A binder for this site on the twinfilin-1-like protein from Takifugu faced a mixed chemical problem. The surface spanned helix, strand and loop, with acidic side chains and lysines lying among aromatic rings. Covering a ring can be favorable, but covering a charge strips away its water, a cost that usually has to be repaid by a polar partner.

The target sequence, possibly a single domain of the protein, was: MFKGMDVPVGQELKDLFAKFFNGDKYGVIKITIQENELWAGSFKEFTESRDQDIESAVLPLLDDDASCYILYRLGFPGSGYYLWVYLCWVPVQISKGEKMMYLSSRAKLREEFGSGFIFREFNPETKEEVVSGFESILADWQRKNGRS

The binder was a nanobody that started as: QVQLQESGGGLVMTGGSLRLSCAVSGRSLSRYVIAWFRQAPGKEREFVSGMNGSGSTTYSADSVKDRFTISRDKTKNTVYLQMNSLKPEDTAVYYCAAVSLRVDFVPTDLELYLYWGQGTQVTVSS

This is the structural model for those sequences.
């Protein structure tokens, strides 16, 4: 499926990721596999606190009949970099082939994005699992990076 | 790597028309959102008009939407900006820019665009 490190869109996607890492503007990136290439698609600005709500930032990007990856930016870490939640959306309606393609390709995308920037990773099959997974991850994030 | 080259700039009278071209080389223009930006002396670069990779969506800034039209010729791998009813405030260097996104809208944030031409000067005289 991923045919190698020299796919031209791979470098263009990596360049786009570098822009997102160096800026504060965009907090969600949707990525899909199309024609054996990874494509960046939808993204979301985090301008107001409500822009970070999962129902406004993530759920509208999830189609019941198509898989995708989502990268969701967490708040400021003490390390000088943002950390991200990385989800692989594999809804129950998709074919086994599509599910296997997205699940098997997770590691390559993680490496291209930067494995050290991923706080948590999960692979929900329903929107309920998306919400409950994010609730757990965000609570854990707040415990580790909240108040003293 | 994709390269962009603008042409068609020049001096034109108020009320006149000009067509800018952005020749795309190295890759098919259909892989990119392509947009025109402009920068007047002493001002920030601002979005003018753009088109997504499929050509299904175009979007133009309010200040130009009734006067400027973006189009393309896939055979020539070229994007065009037709500028009509030109005004002195349209005087600027015009840049074309590209980013590889699969979207049904046109981003207006210049920070999203990774590949830029060198610009072409448009001067509108009274």
């Amino acid at each position: 499926m991923f045919k190698g490190m020299d796919v031209p869109v791979g470098q263009e996607l990596k360049d786009l990721f570098a822009k997102f890492f160096n800026g504060d503007k965009y907090g969600v990136i949707k990525i899909t596999i199309q024609e054996n290439e990874l494509w960046a698609g939808s993204f979301k600005e985090f301008t107001e606190s409500r822009d970070q709500d999962i129902e406004s930032a993530v759920l509208p990007l999830l189609d019941d009949d198509a898989s995708c990856y989502i990268l969701y930016r967490l708040g400021f870490p003490g390390s000088g970099y943002y950390l991200w939640v990385y989800l692989c959306w594999v809804p129950v309606q998709i074919s086994k082939g599509e599910k296997m393609m997205y699940l098997s390709s997770r590691a390559k995308l993680r490496e291209e994005f930067g494995s050290g920037f991923i706080f948590r990773e999960f692979n929900p099959e329903t929107k309920e699992e998306v919400v409950s997974g994010f609730e757990s991850i965000l609570a854990d994030w707040q415990r580790k990076n909240g108040r003293s | 790597q994709v390269q962009l080259q603008e042409s068609g700039g020049g001096l034109v009278m108020t009320g006149g028309s000009l067509r800018l071209s952005c020749a795309v080389s190295g890759r098919s223009l259909s892989r990119y959102v392509i947009a025109w930006f402009r920068q007047a002396p002493g001002k920030e670069r601002e979005f003018v008009s753009g088109m997504n990779g499929s050509g299904s969506t175009t979007y133009s800034a309010d200040s130009v939407k009734d006067r400027f039209t973006i189009s393309r010729d896939k055979t020539k791998n070229t994007v065009y900006l037709q500028m009509n009813s030109l005004k002195p405030e349209d005087t600027a260097v015009y840049y074309c820019a590209a980013v590889s996104l699969r979207v049904d809208f046109v981003p207006t944030d210049l920070e999203l665009y990774l590949y830029w031409g060198q610009g072409t000067q448009v001067t509108v005289s009274s």

Residues are numbered sequentially along each chain, not by an antibody scheme. All structures and effects on binding described here were predicted by computer, and none was measured in a laboratory.

In the starting model, the binder's CDR1 loop placed R31 in a salt bridge with target E37 and against target W39, while binder Y32 hydrogen-bonded to target E12. CDR3 supplied the rest, including a backbone hydrogen bond from R102 to target A40 and the contact of L112 with target F20, Y26 and F43. A script made each new design from the best so far, called the baseline.

The first design combined Y32→Q, D109→T and L114→I, and was predicted to weaken binding greatly. Besides the bond made by Y32, these changes touched D109's salt bridge to target K25 and L114's seat on the target helix at D15, L16 and K19. Threonine has no charge, and isoleucine branches closer to the backbone than leucine. Either could have mattered, but the model found no reliable placement for the binder.

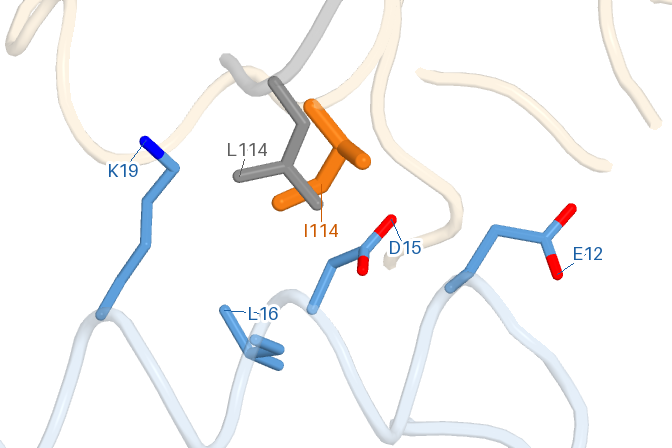
The binder's L114→I change near target E12, D15, L16 and K19, with the old side chain in gray, the new one in orange and target residues in blue. Only one of the repeated predictions is pictured each time, with dashes for its possible hydrogen bonds; the discussion ignores those that don't recur across predictions.

Pairing Y32→G with L114→N also weakened predicted binding sharply. Glycine removed the ring that lay against target E12, and asparagine put a polar amide where leucine had covered target L16. Lost packing was a plausible cause, though the new complex was too uncertain to inspect.

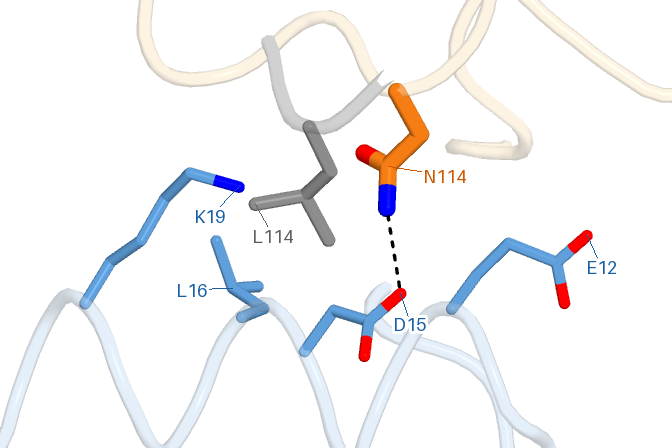
L114→N on the binder, beside target E12, D15, L16 and K19.

With R27→K and S100→A, binding was predicted to strengthen. In CDR1, R27 had only grazed target E12, whereas K27 formed a salt bridge with it. In CDR3, A100 gave up serine's hydrogen bond to that glutamate but stayed against it. A charged partner may have served E12 better than a hydroxyl, although neither change was tested alone. Both entered the baseline.

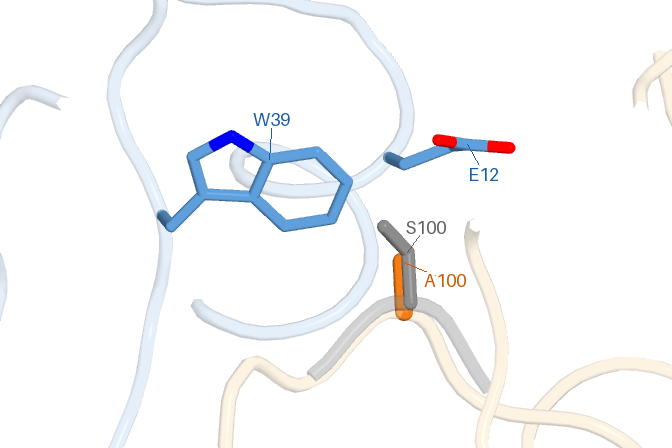
The binder's S100→A change, with target E12 and W39.

Next came R31→L and Y32→K, which were predicted to weaken binding severely. In the baseline, R31 had bridged to target E12 and E37 while resting on W39. Leucine could not pair with those acids, and lysine at 32 offered a charge but no ring. No dependable structure emerged, and moving the positive charge along by one residue seemed a poor substitute.

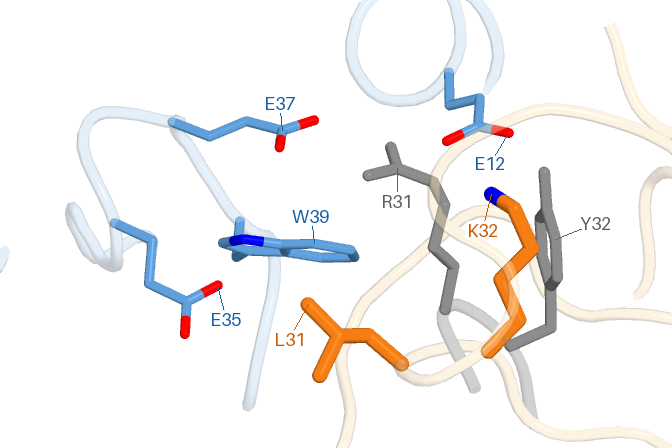
Binder changes R31→L and Y32→K, laid onto the earlier design's pose near target E12, E35, E37 and W39.

D109→L with Y115→A, both in CDR3, brought a large predicted weakening. D109 had held target K25 by a salt bridge and Y26 by a hydrogen bond, neither of which a leucine side chain can make. Binder Y115 had only brushed target E12 and D15. That made the aspartate the likelier loss, but the binder's position was unresolved.

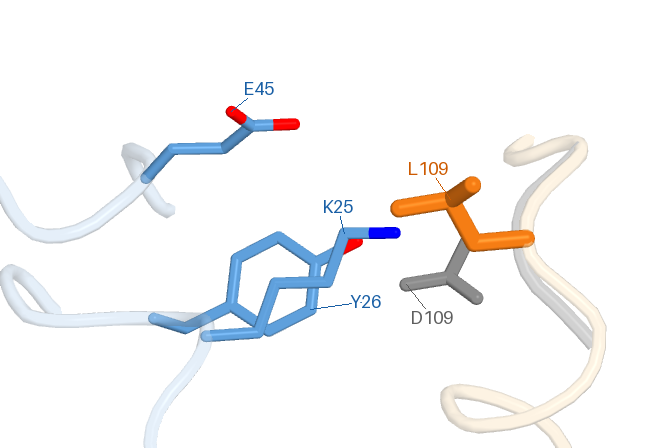
The binder's D109→L change, overlaid on the earlier pose with target K25, Y26 and E45.

A design carrying K27→L, R31→K and Y115→F was predicted to weaken binding markedly. Leucine removed the charge that K27 had offered target E12. Lysine kept the charge at 31 but lacked arginine's flat guanidinium group, which suits both carboxylates and tryptophan rings, and phenylalanine dropped a hydroxyl at the rim. Without a trustworthy model of the complex, these remained possibilities.

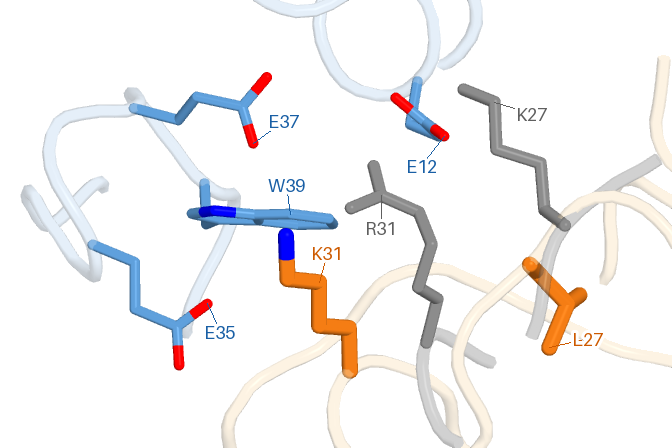
R31→K and K27→L on the binder, with target E12, E35, E37 and W39.

Y32→H together with D109→W left predicted binding much weaker. Histidine is shorter than tyrosine and may have fallen short of target E12, while tryptophan brought a bulky neutral ring to the spot where an acid had met target K25. The model could not settle on a binding arrangement.

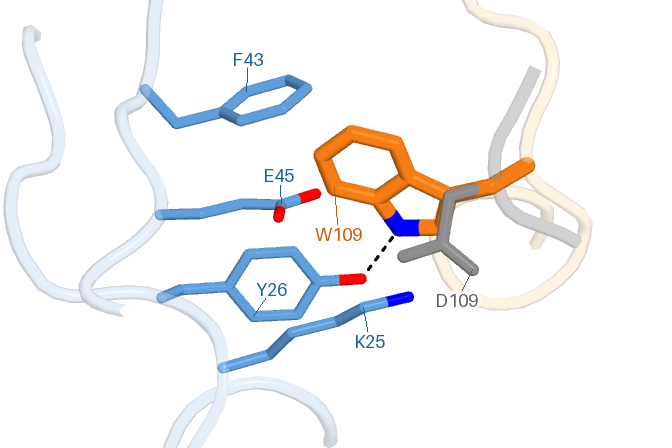
The binder's D109→W change among target K25, Y26, F43 and E45.

R31→M and L101→W were predicted to weaken binding substantially. Methionine kept much of arginine's length without its charge. In CDR3, L101 had rested on target strand residues A40 and F43, where tryptophan may have been too large, though there was no reliable structure to confirm crowding.

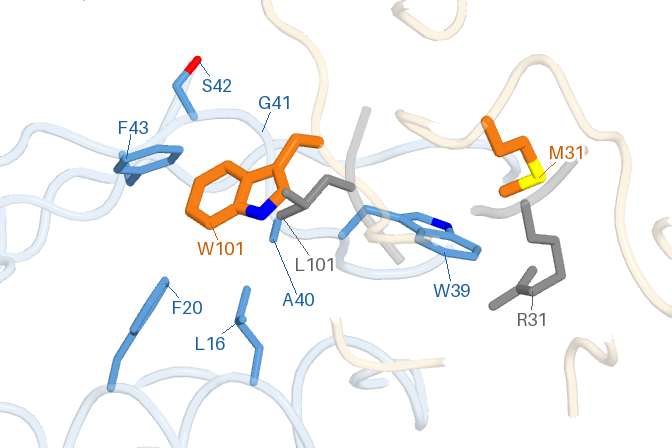
Binder changes L101→W and R31→M, with target residues including W39, A40 and F43.

The combination of Y32→F, F105→H and Y115→W greatly weakened predicted binding. Without its hydroxyl, residue 32 no longer held target E12, and histidine at 105 in CDR3 lost phenylalanine's contact with target F43. Binder R102 also lost its hydrogen bond to target Q34. W115 did settle against target E12, but this apparently fell well short of compensating.

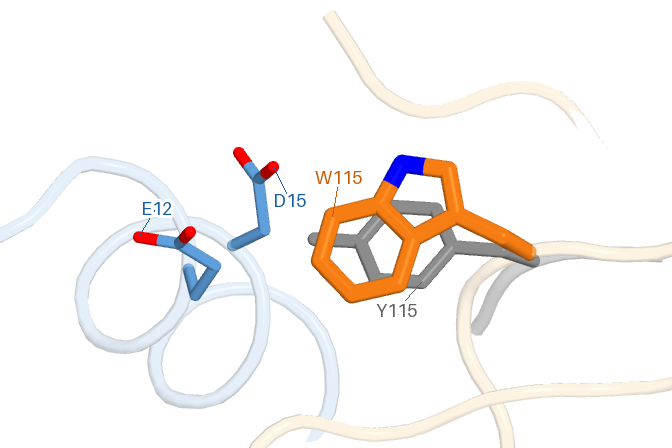
Y115→W on the binder, next to target E12 and D15.

L101→A and R102→K were predicted to strengthen binding greatly. Where leucine had pressed on target A40 and F43, alanine only skimmed W39 and A40. K102 lost arginine's hydrogen bond to target Q34, but lay along Q34 and W39 and kept the backbone bond to A40. Binder V99 also gained contact with target L16. Smaller side chains may have let CDR3 sit more comfortably against the strand, though the contacts did not fully explain so large a gain. The pair joined the baseline.

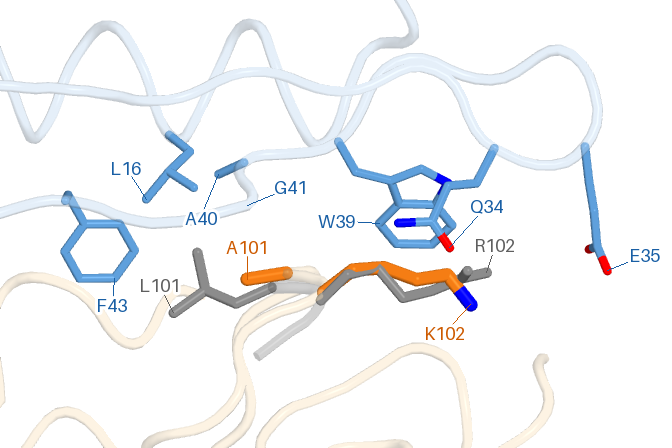
The binder's R102→K and L101→A changes, with target residues including L16, Q34, W39, A40 and F43.

Changing CDR3 by V99→I, F105→H and E111→S was predicted to weaken binding considerably. Residue 99 lost its contact with target L16, and binder residues 105 and 107 both came away from target F43. Serine at 111, like the glutamate before it, made only glancing contact. New contacts from binder A101 to target A40 and F43, and from binder Y115 to target D15, were not enough. Histidine at 105 had again failed to hold F43, suggesting a preference for a less polar ring.

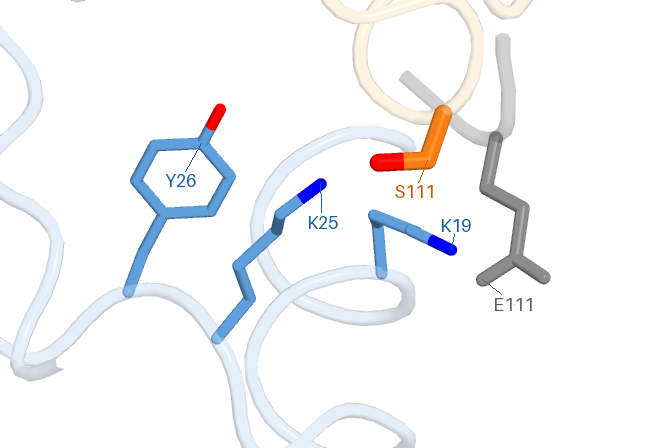
E111→S on the binder, near target K19, K25 and Y26.

For A100→E with K102→R, the prediction was far weaker binding. A100 had sat against target E12, so glutamate there would probably have pushed like charges together. Arginine at 102 reversed part of the previous improvement, but it had been compatible with this site in earlier baselines. The complex could not be modelled with confidence, and the two effects could not be separated.

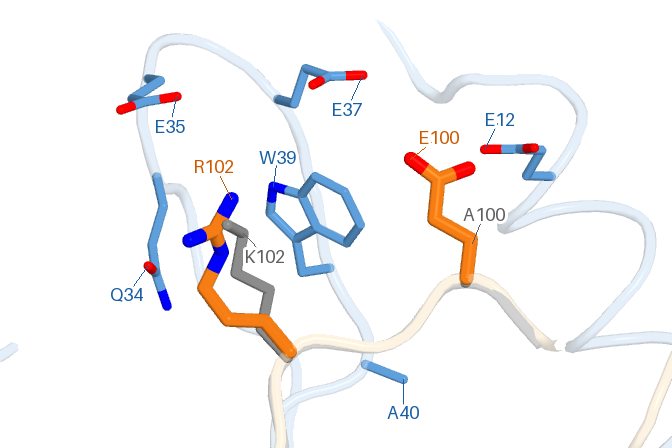
Binder changes K102→R and A100→E, placed on the earlier pose with target residues including E12, Q34, W39 and A40.

V103→T, L110→I and Y113→F, all in CDR3, were predicted to strengthen binding. Residue 103 shifted its contact from target G41 to S42, a polar neighbor that might suit threonine's hydroxyl. Residues 110 and 113 had no consistent target contact before or after. In CDR1, K27 gained a salt bridge to target E37, and R31 exchanged its bridge to target E12 for one to E35. Binder Y32 and V99 stopped leaning on target E12 and L16, respectively. The benefit may have come from this wider resettling, and all three changes were carried forward.

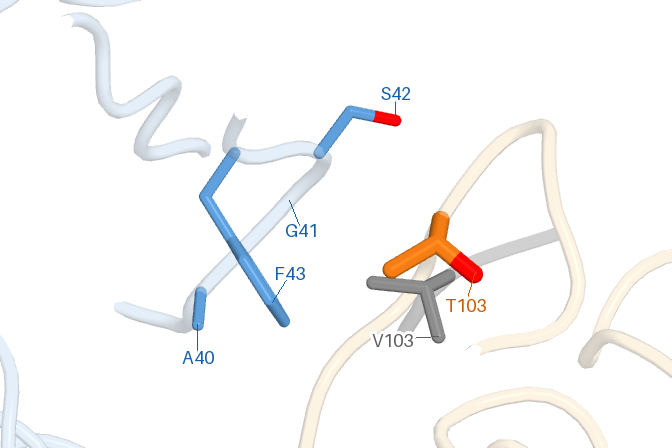
The binder's V103→T change along target A40, G41, S42 and F43.

S28→K and L112→F produced a steep predicted weakening. S28, in CDR1, had been at the fringe of target E35, while L112 had nestled among target F20, Y26 and F43. Lysine near an acid and a ring among rings both sound reasonable, yet the model could not place this binder reliably. Perhaps the aromatic cluster fitted leucine's shape and had no room for phenylalanine.

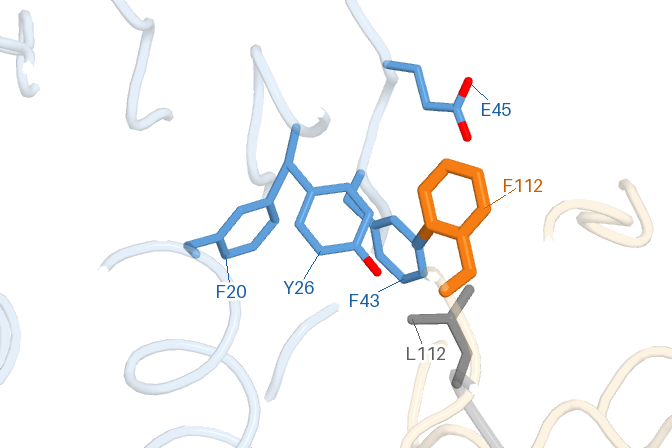
L112→F on the binder, with target F20, Y26, F43 and E45.

R31→S with T103→N was predicted to weaken binding heavily. R31 now lay across target E35, E37 and W39, pairing with both acids, and serine had neither the reach nor the charge to do so. Asparagine also altered the shape facing target S42. No convincing complex was obtained.

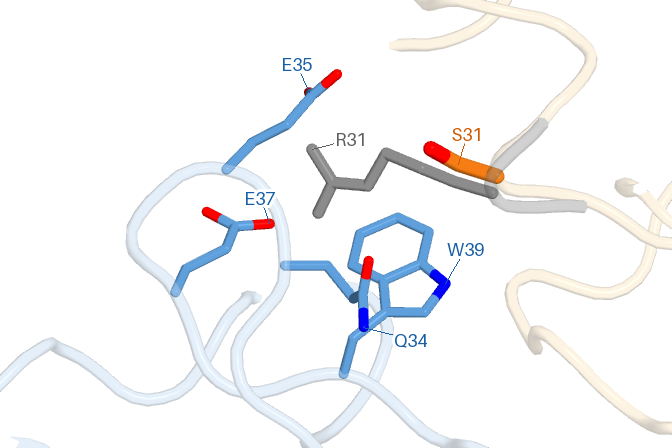
The binder's R31→S change, near target Q34, E35, E37 and W39.

K27→R, A101→L and T103→V restored three starting residues and greatly weakened predicted binding. Their old contacts returned: R27 only grazed target E12, L101 met target A40 and F43, and V103 moved back to target G41. K27's salt bridges were gone, and binder R31 lost its packing on target E35 and E37 and its backbone hydrogen bond to W39. Gains elsewhere, including a bond from binder D109 to target Y26, apparently could not offset the looser CDR1.

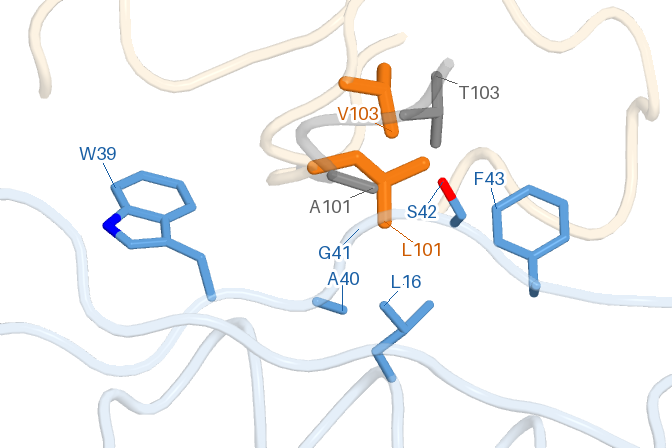
A101→L and T103→V on the binder, with target L16 and the stretch from W39 to F43.

With R31→G and F105→Y, binding was predicted to weaken sharply. Glycine gave up the salt bridges to target E35 and E37 and scarcely reached W39. Binder Y32 and A100 also lost W39, and K27 lost its bridge to target E37. Y105 stayed on target S42 but traded packing against F43 for a hydrogen bond to its backbone. The spread of losses suggested that R31 had helped to position its neighbors.

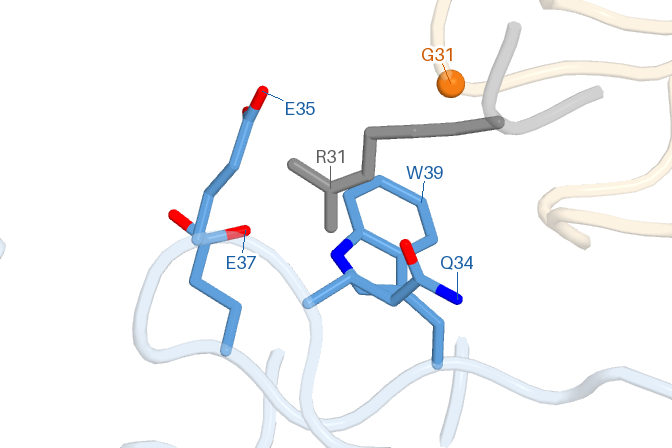
The binder's R31→G change, with target Q34, E35, E37 and W39.

The best design overall carried R27→K, S100→A, L101→A, R102→K, V103→T, L110→I and Y113→F. It was predicted to bind far more strongly than the starting nanobody, with a confidently modelled interface.

Its sequence was: QVQLQESGGGLVMTGGSLRLSCAVSGKSLSRYVIAWFRQAPGKEREFVSGMNGSGSTTYSADSVKDRFTISRDKTKNTVYLQMNSLKPEDTAVYYCAAVAAKTDFVPTDIELFLYWGQGTQVTVSS

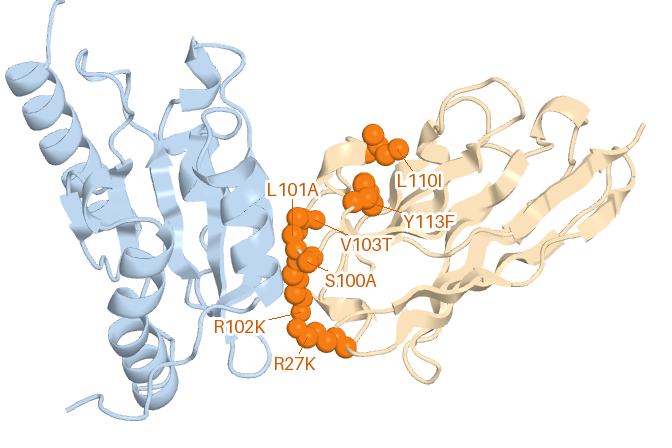
The whole final complex, with the target in pale blue, the binder in pale orange and side chains that differ from the start as orange spheres.

Taken together, the predictions favored positive charge in CDR1 facing the target's acids: lysine at 27 for E12 and E37, and arginine at 31 for E35, E37 and the ring of W39. Tyrosine at binder position 32 added a hydrogen bond to target E12. Along the target strand, they favored a compact CDR3, with alanines at 100 and 101, lysine at 102 bonding through its backbone to target A40, and T103 and D104 meeting target S42. Farther along, the preferred binder had phenylalanine at 105 against target F43, aspartate at 109 for target K25, leucine at 112 in the aromatic cluster, and leucine at 114 over target K19 and F20.

The predictions went against every design that replaced binder R31, Y32, F105, D109, L112 or L114, and against those that introduced an acid at 100 or more bulk at 101. Because changes always came in groups, each of these preferences was an inference. The favored pattern was to meet the target's charges with opposite ones, cover its rings with well-fitting nonpolar side chains, and avoid bulk where CDR3 first met the strand.